Mutating a nanobody against an actinomycete truncated hemoglobin

The target is a group 1 truncated hemoglobin from Actinomycetes: MSTTLERLGGERTVSAVVTRFYAKALADPRLAGYFHGTNIELLRRHQTELFVAALTGDASRREPAESDNSLPGIHHDEYDLVIGYLADALRESSVEEDLLSGVLFVLAPLARDVTTVPAVPG

The starting binder is a nanobody, numbered sequentially along its chain: QVQLVESGGGLVQAGGSLRLSCAASGLIFRDVALGWFRQAPGKEREFVAAITRNGSTNYADSVKGRFTISRDNSKNTQYLQMNSLKPEDTAVYYCAALVFRGRGDSTATIYWGQGTQVTVSS

Here is the predicted structure of the unmutated complex.
């Protein structure tokens, strides 16, 4: 049975979706402040890797080793905006509604991490 | 007012089985995507399984082959059959439903249940 990633059209489609998502998020004053001082290109690349891993459903699923150091997350009321913008980005990449619903569930746990870049290993 | 209520959790020996149920009030499951998530102590909530409106399923790699998500729209209920349970499956399991708000609005909402405890003893 094909993976969700394969049904979407692979990493290229995910990269386009992530790019469209951040364009929408940066344009929205309710979300834009979370990105102040952030390297957007690094963030976009990191989020693409996370989405690809989640959509393959394999052992490469990310789990932070020492992630308990309370990074500022998106406020609870803003989760709906993040999910909505992800939905819009998927639609703009021509993802049909049934597949779109499944993708959003897989990606939902990552919604609070859309502002987080990876720690740089020493 | 939307409420999702999980049931069927409990204590089970490793290798055993449980079937979780989720019923809704204030929401008709037929037209929405449904899912299950879980959260172990000290960990982030993670995706377990999803089923789309048209019946397509997706599973986390860690549960693939052991867990089966299903829906019964006539009972407004979804289920998670969990077989070959391992101590690592110990978590609070959450029912979820993904709902899009009206046309022309970019927002979407994931409704969450209150959770049901699953404990797998070795």
């Amino acid at each position: 049975m094909s993976t969700t990633l394969e049904r979407l059209g692979g990493e290229r489609t995910v990269s386009a979706v992530v790019t469209r998502f951040y364009a929408k998020a940066l344009a929205d004053p309710r979300l834009a402040g979370y990105f102040h001082g952030t390297n957007i290109e690094l963030l976009r690349r990191h989020q693409t890797e996370l989405f690809v891993a989640a959509l393959t459903g394999d052992a490469s699923r990310r789990e932070p080793a020492e992630s308990d150091n309370s990074l500022p997350g998106i406020h609870h009321d803003e989760y709906d905006l993040v999910i909505g913008y992800l939905a819009d980005a998927l639609r703009e990449s021509s993802v049909e509604e049934d597949l779109l619903s499944g993708v959003l569930f897989v990606l939902a746990p990552l919604a609070r991490d859309v502002t987080t870049v990876p720690a740089v290993p020493g | 007012q939307v409420q999702l209520v999980e049931s069927g959790g409990g204590l089970v020996q490793a290798g055993g089985s449980l079937r979780l149920s989720c019923a809704a009030s204030g929401l008709i499951f037929r037209d929405v995507a449904l899912g299950w998530f879980r959260q172990a102590p000290g960990k982030e909530r993670e995706f377990v399984a999803a089923i789309t409106r048209n019946g397509s399923t997706n599973y986390a790699d860690s549960v693939k082959g052991r867990f089966t998500i299903s829906r019964d729209n006539s009972k407004n209920t979804q289920y998670l059959q969990m077989n070959s349970l391992k101590p690592e499956d110990t978590a609070v399991y959450y029912c979820a439903a993904l709902v899009f708000r009206g046309r022309g609005d970019s927002t979407a909402t994931i409704y969450w249940g209150q959770g049901t405890q699953v404990t797998v003893s070795s």

All structures and effects on binding described here are computed, not measured.

What happens with threonine in place of the binder's Ser106, a CDR3 residue that lies against target Tyr85 and hydrogen-bonds to Asp88?

The mutation is predicted to be neutral, so the starting nanobody remains the incumbent, the design to beat. Thr106 gives up both contacts and only grazes target Gly84, while binder Phe100 gains a contact with target Glu97 that may offset the loss.

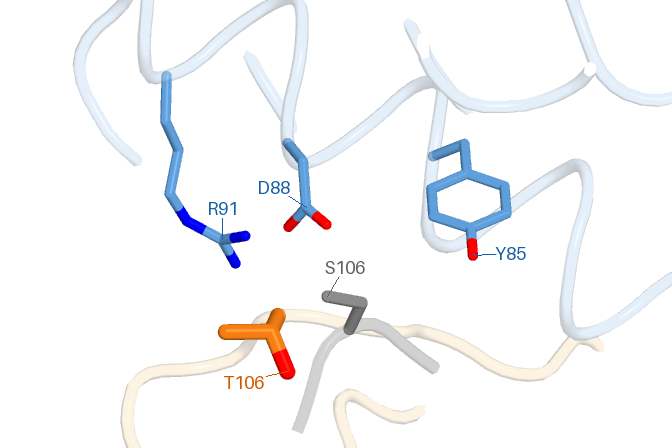
Threonine (orange) in place of Ser106 (gray), with target Tyr85, Asp88 and Arg91 in blue. Here and below, any dashes link polar atoms that lie close in one sampled model; the description keeps to bonds found in a majority of the models.

How does the binder fare with leucine in place of Gly35, which sits in CDR1 just within reach of target Phe105?

The calculation strongly disfavors it and finds no reliable bound arrangement. Glycine has no side chain, so a plausible inference is that leucine takes up space needed for the target's ring.

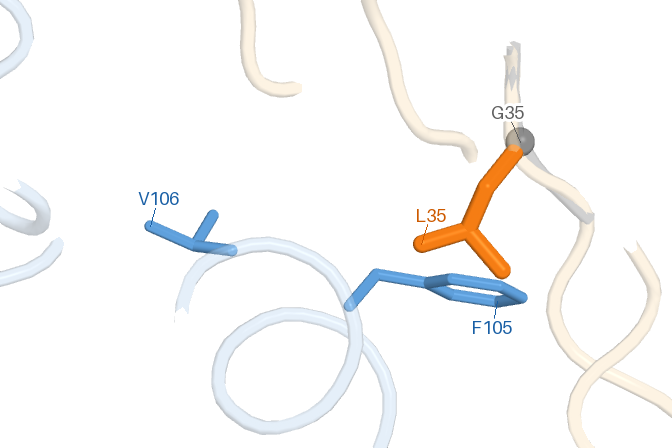
Leucine in place of Gly35, overlaid on the incumbent's pose beside target Phe105 and Val106.

What if leucine in place of Gly35 comes with proline in place of Thr109, a CDR3 residue that rests on target Asp80 and hydrogen-bonds to it?

This pair is predicted to diminish binding greatly, and again no dependable complex emerges. Proline removes a hydroxyl and constrains the backbone, but the leucine alone is so damaging that the proline's own effect cannot be read.

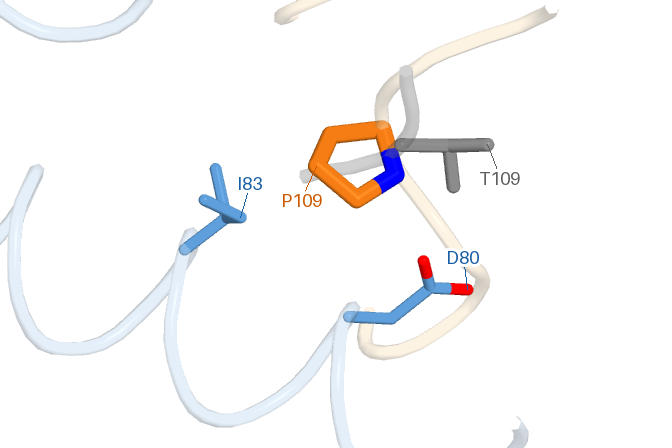
Proline in place of Thr109, overlaid on the incumbent's pose beside target Asp80 and Ile83.

Binder Asp105, in CDR3, has no consistent contact with the target. What does glutamine in its place do?

It is predicted to boost binding, and this design becomes the incumbent. Gln105 forms a backbone hydrogen bond with target Arg91. Since the bond involves the backbone, the benefit may come from how the loop settles once the negative charge is gone.

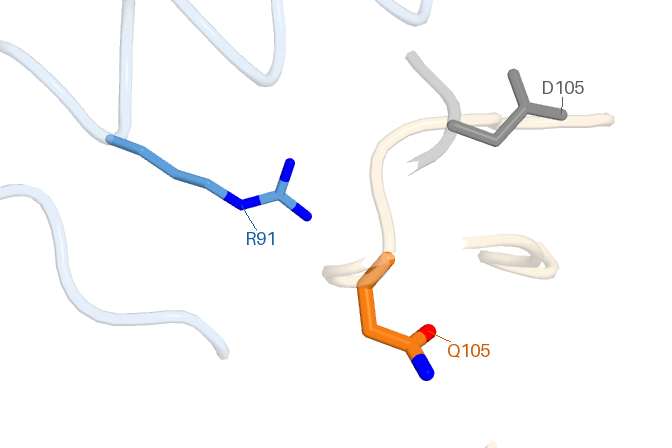
Glutamine in place of Asp105 near target Arg91, with the earlier binder overlaid on the new pose.

What comes of threonine in place of Asn58, which hydrogen-bonds from CDR2 to target Thr4, together with glutamate in place of Thr109, the partner of target Asp80?

The combination is predicted to be deleterious. Thr58 only brushes target Thr4 and Val106, and Glu109 puts a negative charge beside Asp80. Binder Glu44 gains a salt bridge to target Arg62, but binder Asp61 nears the like-charged target Asp58, and binder Phe47, Ser56 and Gln105 lose contacts with target Phe105, Asp98 and Arg91, respectively. Repulsion and lost hydrogen bonds could both contribute.

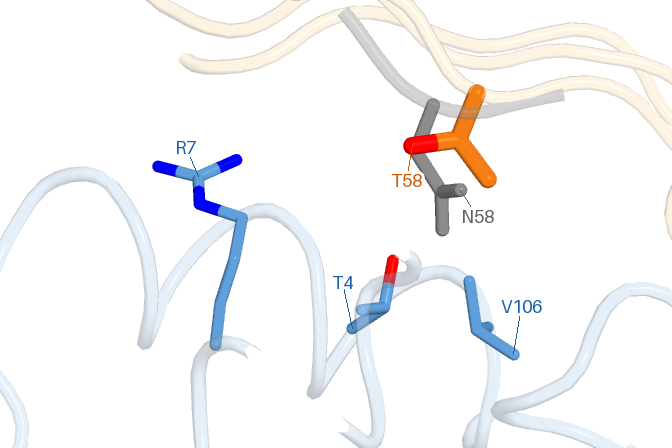
Threonine in place of Asn58, with target Thr4, Arg7 and Val106.

Binder Thr52, in CDR2, touches and hydrogen-bonds to target Asp98, while binder Ser106 now only skims target Gly84, Asp88 and Arg91. What about serine in place of Thr52 and proline in place of Ser106?

The calculation favors this design, and both mutations join Gln105 in the incumbent. Ser52 keeps the contacts with Asp98, and Pro106 settles against target Asp80. Binder Arg53 gains a salt bridge to target Glu97, Phe100 meets target Ser101, and Thr107 hydrogen-bonds to the backbone of target Gly84. The backbone bonds at binder Asn54 and Gln105 disappear, as does Asp61's contact with target Gly57. Proline may hold CDR3 in a useful shape, though neither mutation can be credited alone.

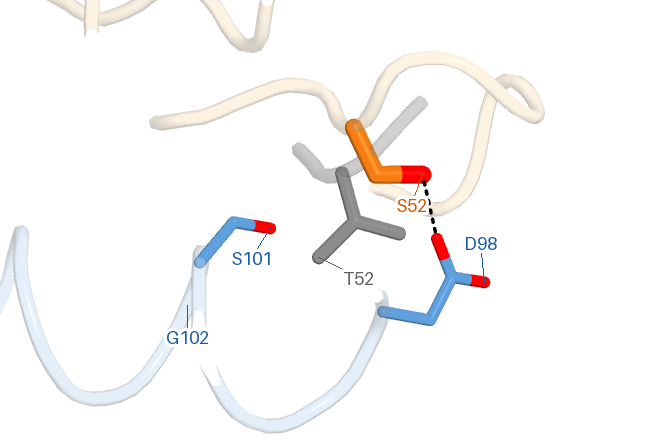
Serine in place of Thr52, with target Asp98, Ser101 and Gly102.

What is the effect of valine in place of Leu34, a CDR1 residue in marginal contact with target Phe105?

Binding is predicted to diminish. Val34 is just as marginal a contact, but binder Ser52 loses its hydrogen bond to target Asp98. The local contacts do not explain the result, which may reflect altered packing inside the nanobody.

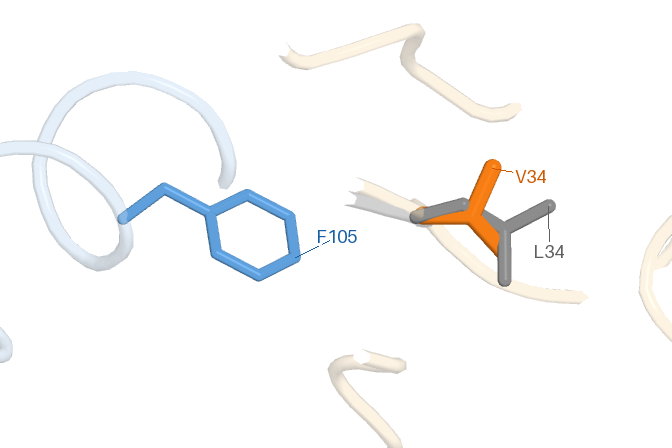
Valine in place of Leu34, with target Phe105.

And aspartate in place of Gly35, at the fringe of target Phe105?

This is predicted to be highly deleterious, with no trustworthy placement of the binder. A charged side chain and a greasy one fare alike here, which suggests that the problem is lack of room.

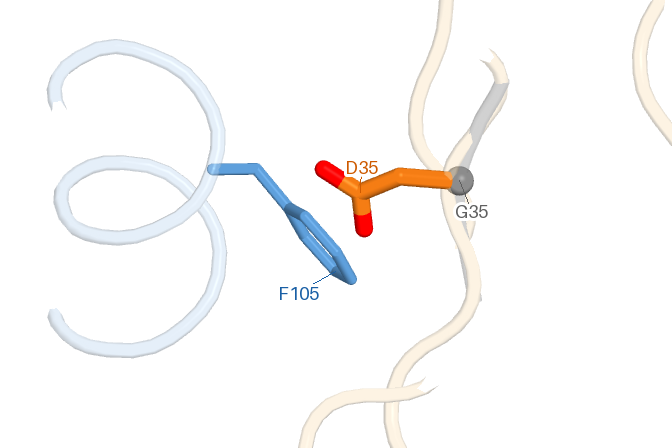
Aspartate in place of Gly35, overlaid on the incumbent's pose beside target Phe105.

Binder Leu98, in CDR3, nestles against target Ser101, Leu104 and Phe105. How does glutamine do in its place?

It is strongly disfavored by the calculation, and the complex is too uncertain for new contacts to be assigned. A polar amide is probably a poor match for this largely hydrophobic stretch of helix.

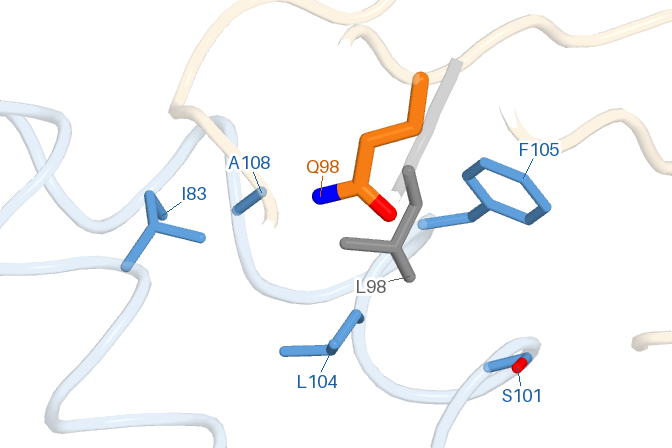
Glutamine in place of Leu98, with target Ile83, Ser101, Leu104, Phe105 and Ala108.

What follows from tyrosine in place of Phe100, whose ring reaches from CDR3 to target Glu97, Leu100, Ser101 and Leu104?

The mutation is predicted to diminish binding sharply. Tyr100 still lies against Leu100, Ser101 and Leu104 and adds a hydrogen bond to the Ser101 backbone, but it leaves Glu97, and binder Thr107 loses a hydrogen bond to target Arg91. Accommodating the hydroxyl may displace the loop, although these modest changes do not fully explain so large a drop.

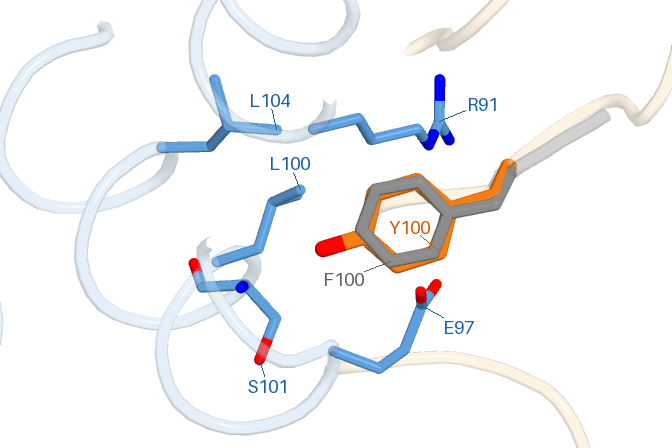
Tyrosine in place of Phe100, with target Arg91, Glu97, Leu100, Ser101 and Leu104.

What about aspartate in place of that same Phe100, along with serine in place of Asn54, a CDR2 residue that touches and hydrogen-bonds to target Asp98?

Together they are predicted to be neutral, and the incumbent stands. Ser54 keeps a hydrogen bond to Asp98, while Asp100 trades the ring's packing for a salt bridge with target Arg91. The charge pair may repay the lost packing, but the serine's share is unknown.

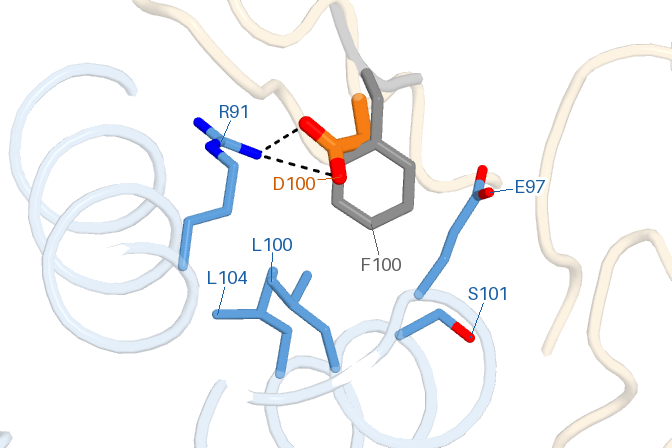
Aspartate in place of Phe100, with target Arg91, Glu97, Leu100, Ser101 and Leu104.

How does histidine in place of Phe100 fare on that patch around target Leu100 and Leu104?

The calculation disfavors it by a wide margin. His100 hydrogen-bonds to target Ser101 but loses the packing, and the salt bridge between binder Arg53 and target Glu97 goes too. As with tyrosine, a hydrogen bond to Ser101 seems poor compensation for disturbing the fit, and neither ring makes aspartate's salt bridge.

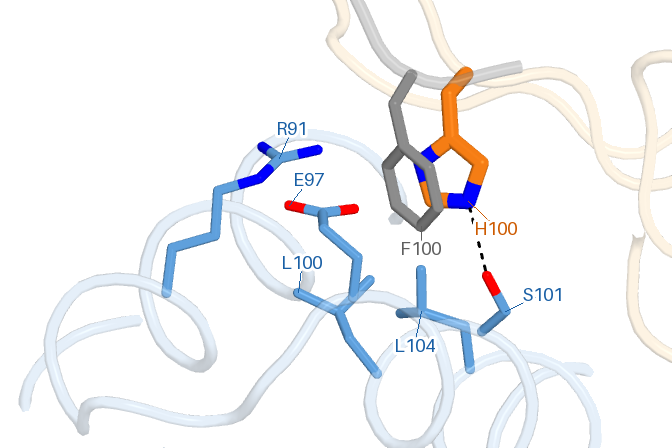
Histidine in place of Phe100, with target Arg91, Glu97, Leu100, Ser101 and Leu104.

What does threonine do in place of Leu98, the binder residue covering target Ser101, Leu104 and Phe105?

A large deleterious effect is predicted, and no convincing complex forms. Threonine is shorter than leucine and, like glutamine, more polar. Both results suggest that this site needs a hydrophobic side chain with enough reach.

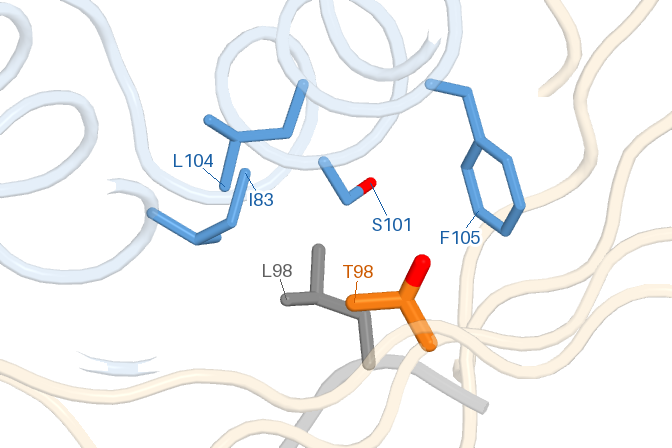
Threonine in place of Leu98, with target Ile83, Ser101, Leu104 and Phe105.

The binder's Ala108, in CDR3, makes only light contact with target Asp80, Ile83, Gly84 and Ala87. What happens with proline in its place?

Predicted binding diminishes greatly, leaving the binder without a well-defined position. Proline removes a backbone hydrogen-bond donor and restricts backbone angles, which may keep the loop from lying along this helix.

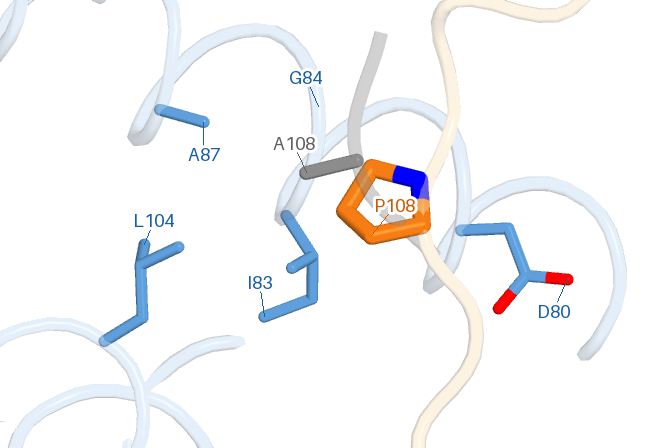
Proline in place of binder Ala108, with target Asp80, Ile83, Gly84, Ala87 and Leu104.

In CDR2, Arg53 forms a salt bridge with target Glu97, and Asn54 hydrogen-bonds to target Asp98. What results from lysine in place of Arg53 and aspartate in place of Asn54?

The design is disfavored by the calculation. Lys53 finds no lasting partner, and Asp54 sets its negative charge next to Asp98. Binder Thr107 loses contacts with target Asp88 and Arg91, although Thr109 gains one with target Asp80. The missing salt bridge and the new repulsion are both plausible causes.

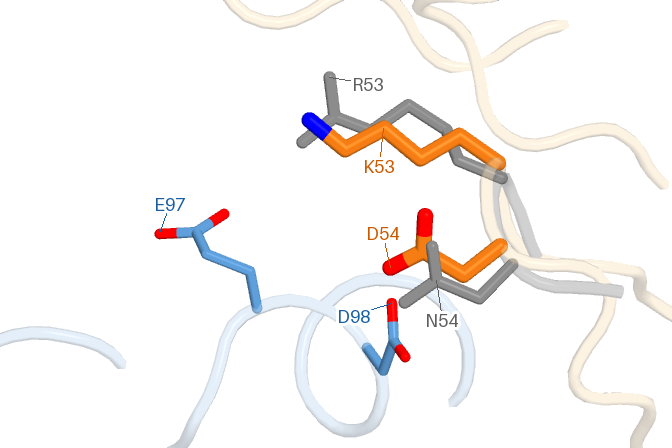
Lysine in place of Arg53 and aspartate in place of Asn54, with target Glu97 and Asp98.

What does phenylalanine do in place of Ile110, a CDR3 residue that leans on target Ile83?

It is predicted to be beneficial, making this design the incumbent. Phe110 keeps Ile83 and also reaches target Leu104, Phe105 and Ala108, while binder Ala33 loses its contact with Phe105. The larger ring probably fills hydrophobic space between the target's helices that isoleucine leaves open.

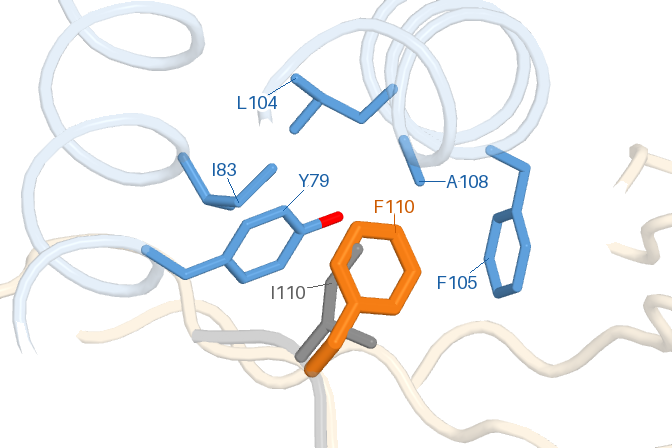
Phenylalanine in place of Ile110, with target Tyr79, Ile83, Leu104, Phe105 and Ala108.

Which design is best overall? It has serine in place of Thr52, glutamine in place of Asp105, proline in place of Ser106 and phenylalanine in place of Ile110, and the calculation strongly favors it over the starting nanobody.

Its sequence is: QVQLVESGGGLVQAGGSLRLSCAASGLIFRDVALGWFRQAPGKEREFVAAISRNGSTNYADSVKGRFTISRDNSKNTQYLQMNSLKPEDTAVYYCAALVFRGRGQPTATFYWGQGTQVTVSS

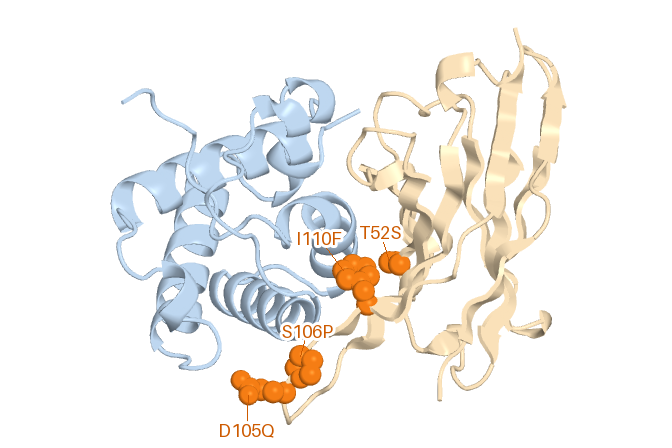
The final complex, with the target pale blue, the binder pale orange and the side chains that differ from the start as orange spheres.

What does this target want from a binder? The predictions favor hydrophobic cover for its Ile83, Leu104 and Phe105. In CDR3, leucine at 98 and phenylalanines at 100 and 110 supply it, while binder Phe37, Phe47 and Ala50 also surround Phe105. Aspartate at binder position 100 is a tolerated alternative that pairs with target Arg91, at least alongside Ser54.

Around that core, the predictions favor polar partners. Uncharged hydrogen-bonding side chains at binder positions 52, 54 and 56 meet target Asp98, arginine at 53 pairs with target Glu97, and threonine at 107 bonds to target Gly84, Asp88 and Arg91. Glutamine is preferred to aspartate at binder position 105, and proline at 106 is favored in company with Ser52.

The predictions argue against adding bulk at binder Gly35, shortening Leu34, or placing polar residues at 98, tyrosine or histidine at 100, or proline at 108. Designs that bring acidic side chains beside target Asp80 or Asp98 are also disfavored, though each carries a second mutation.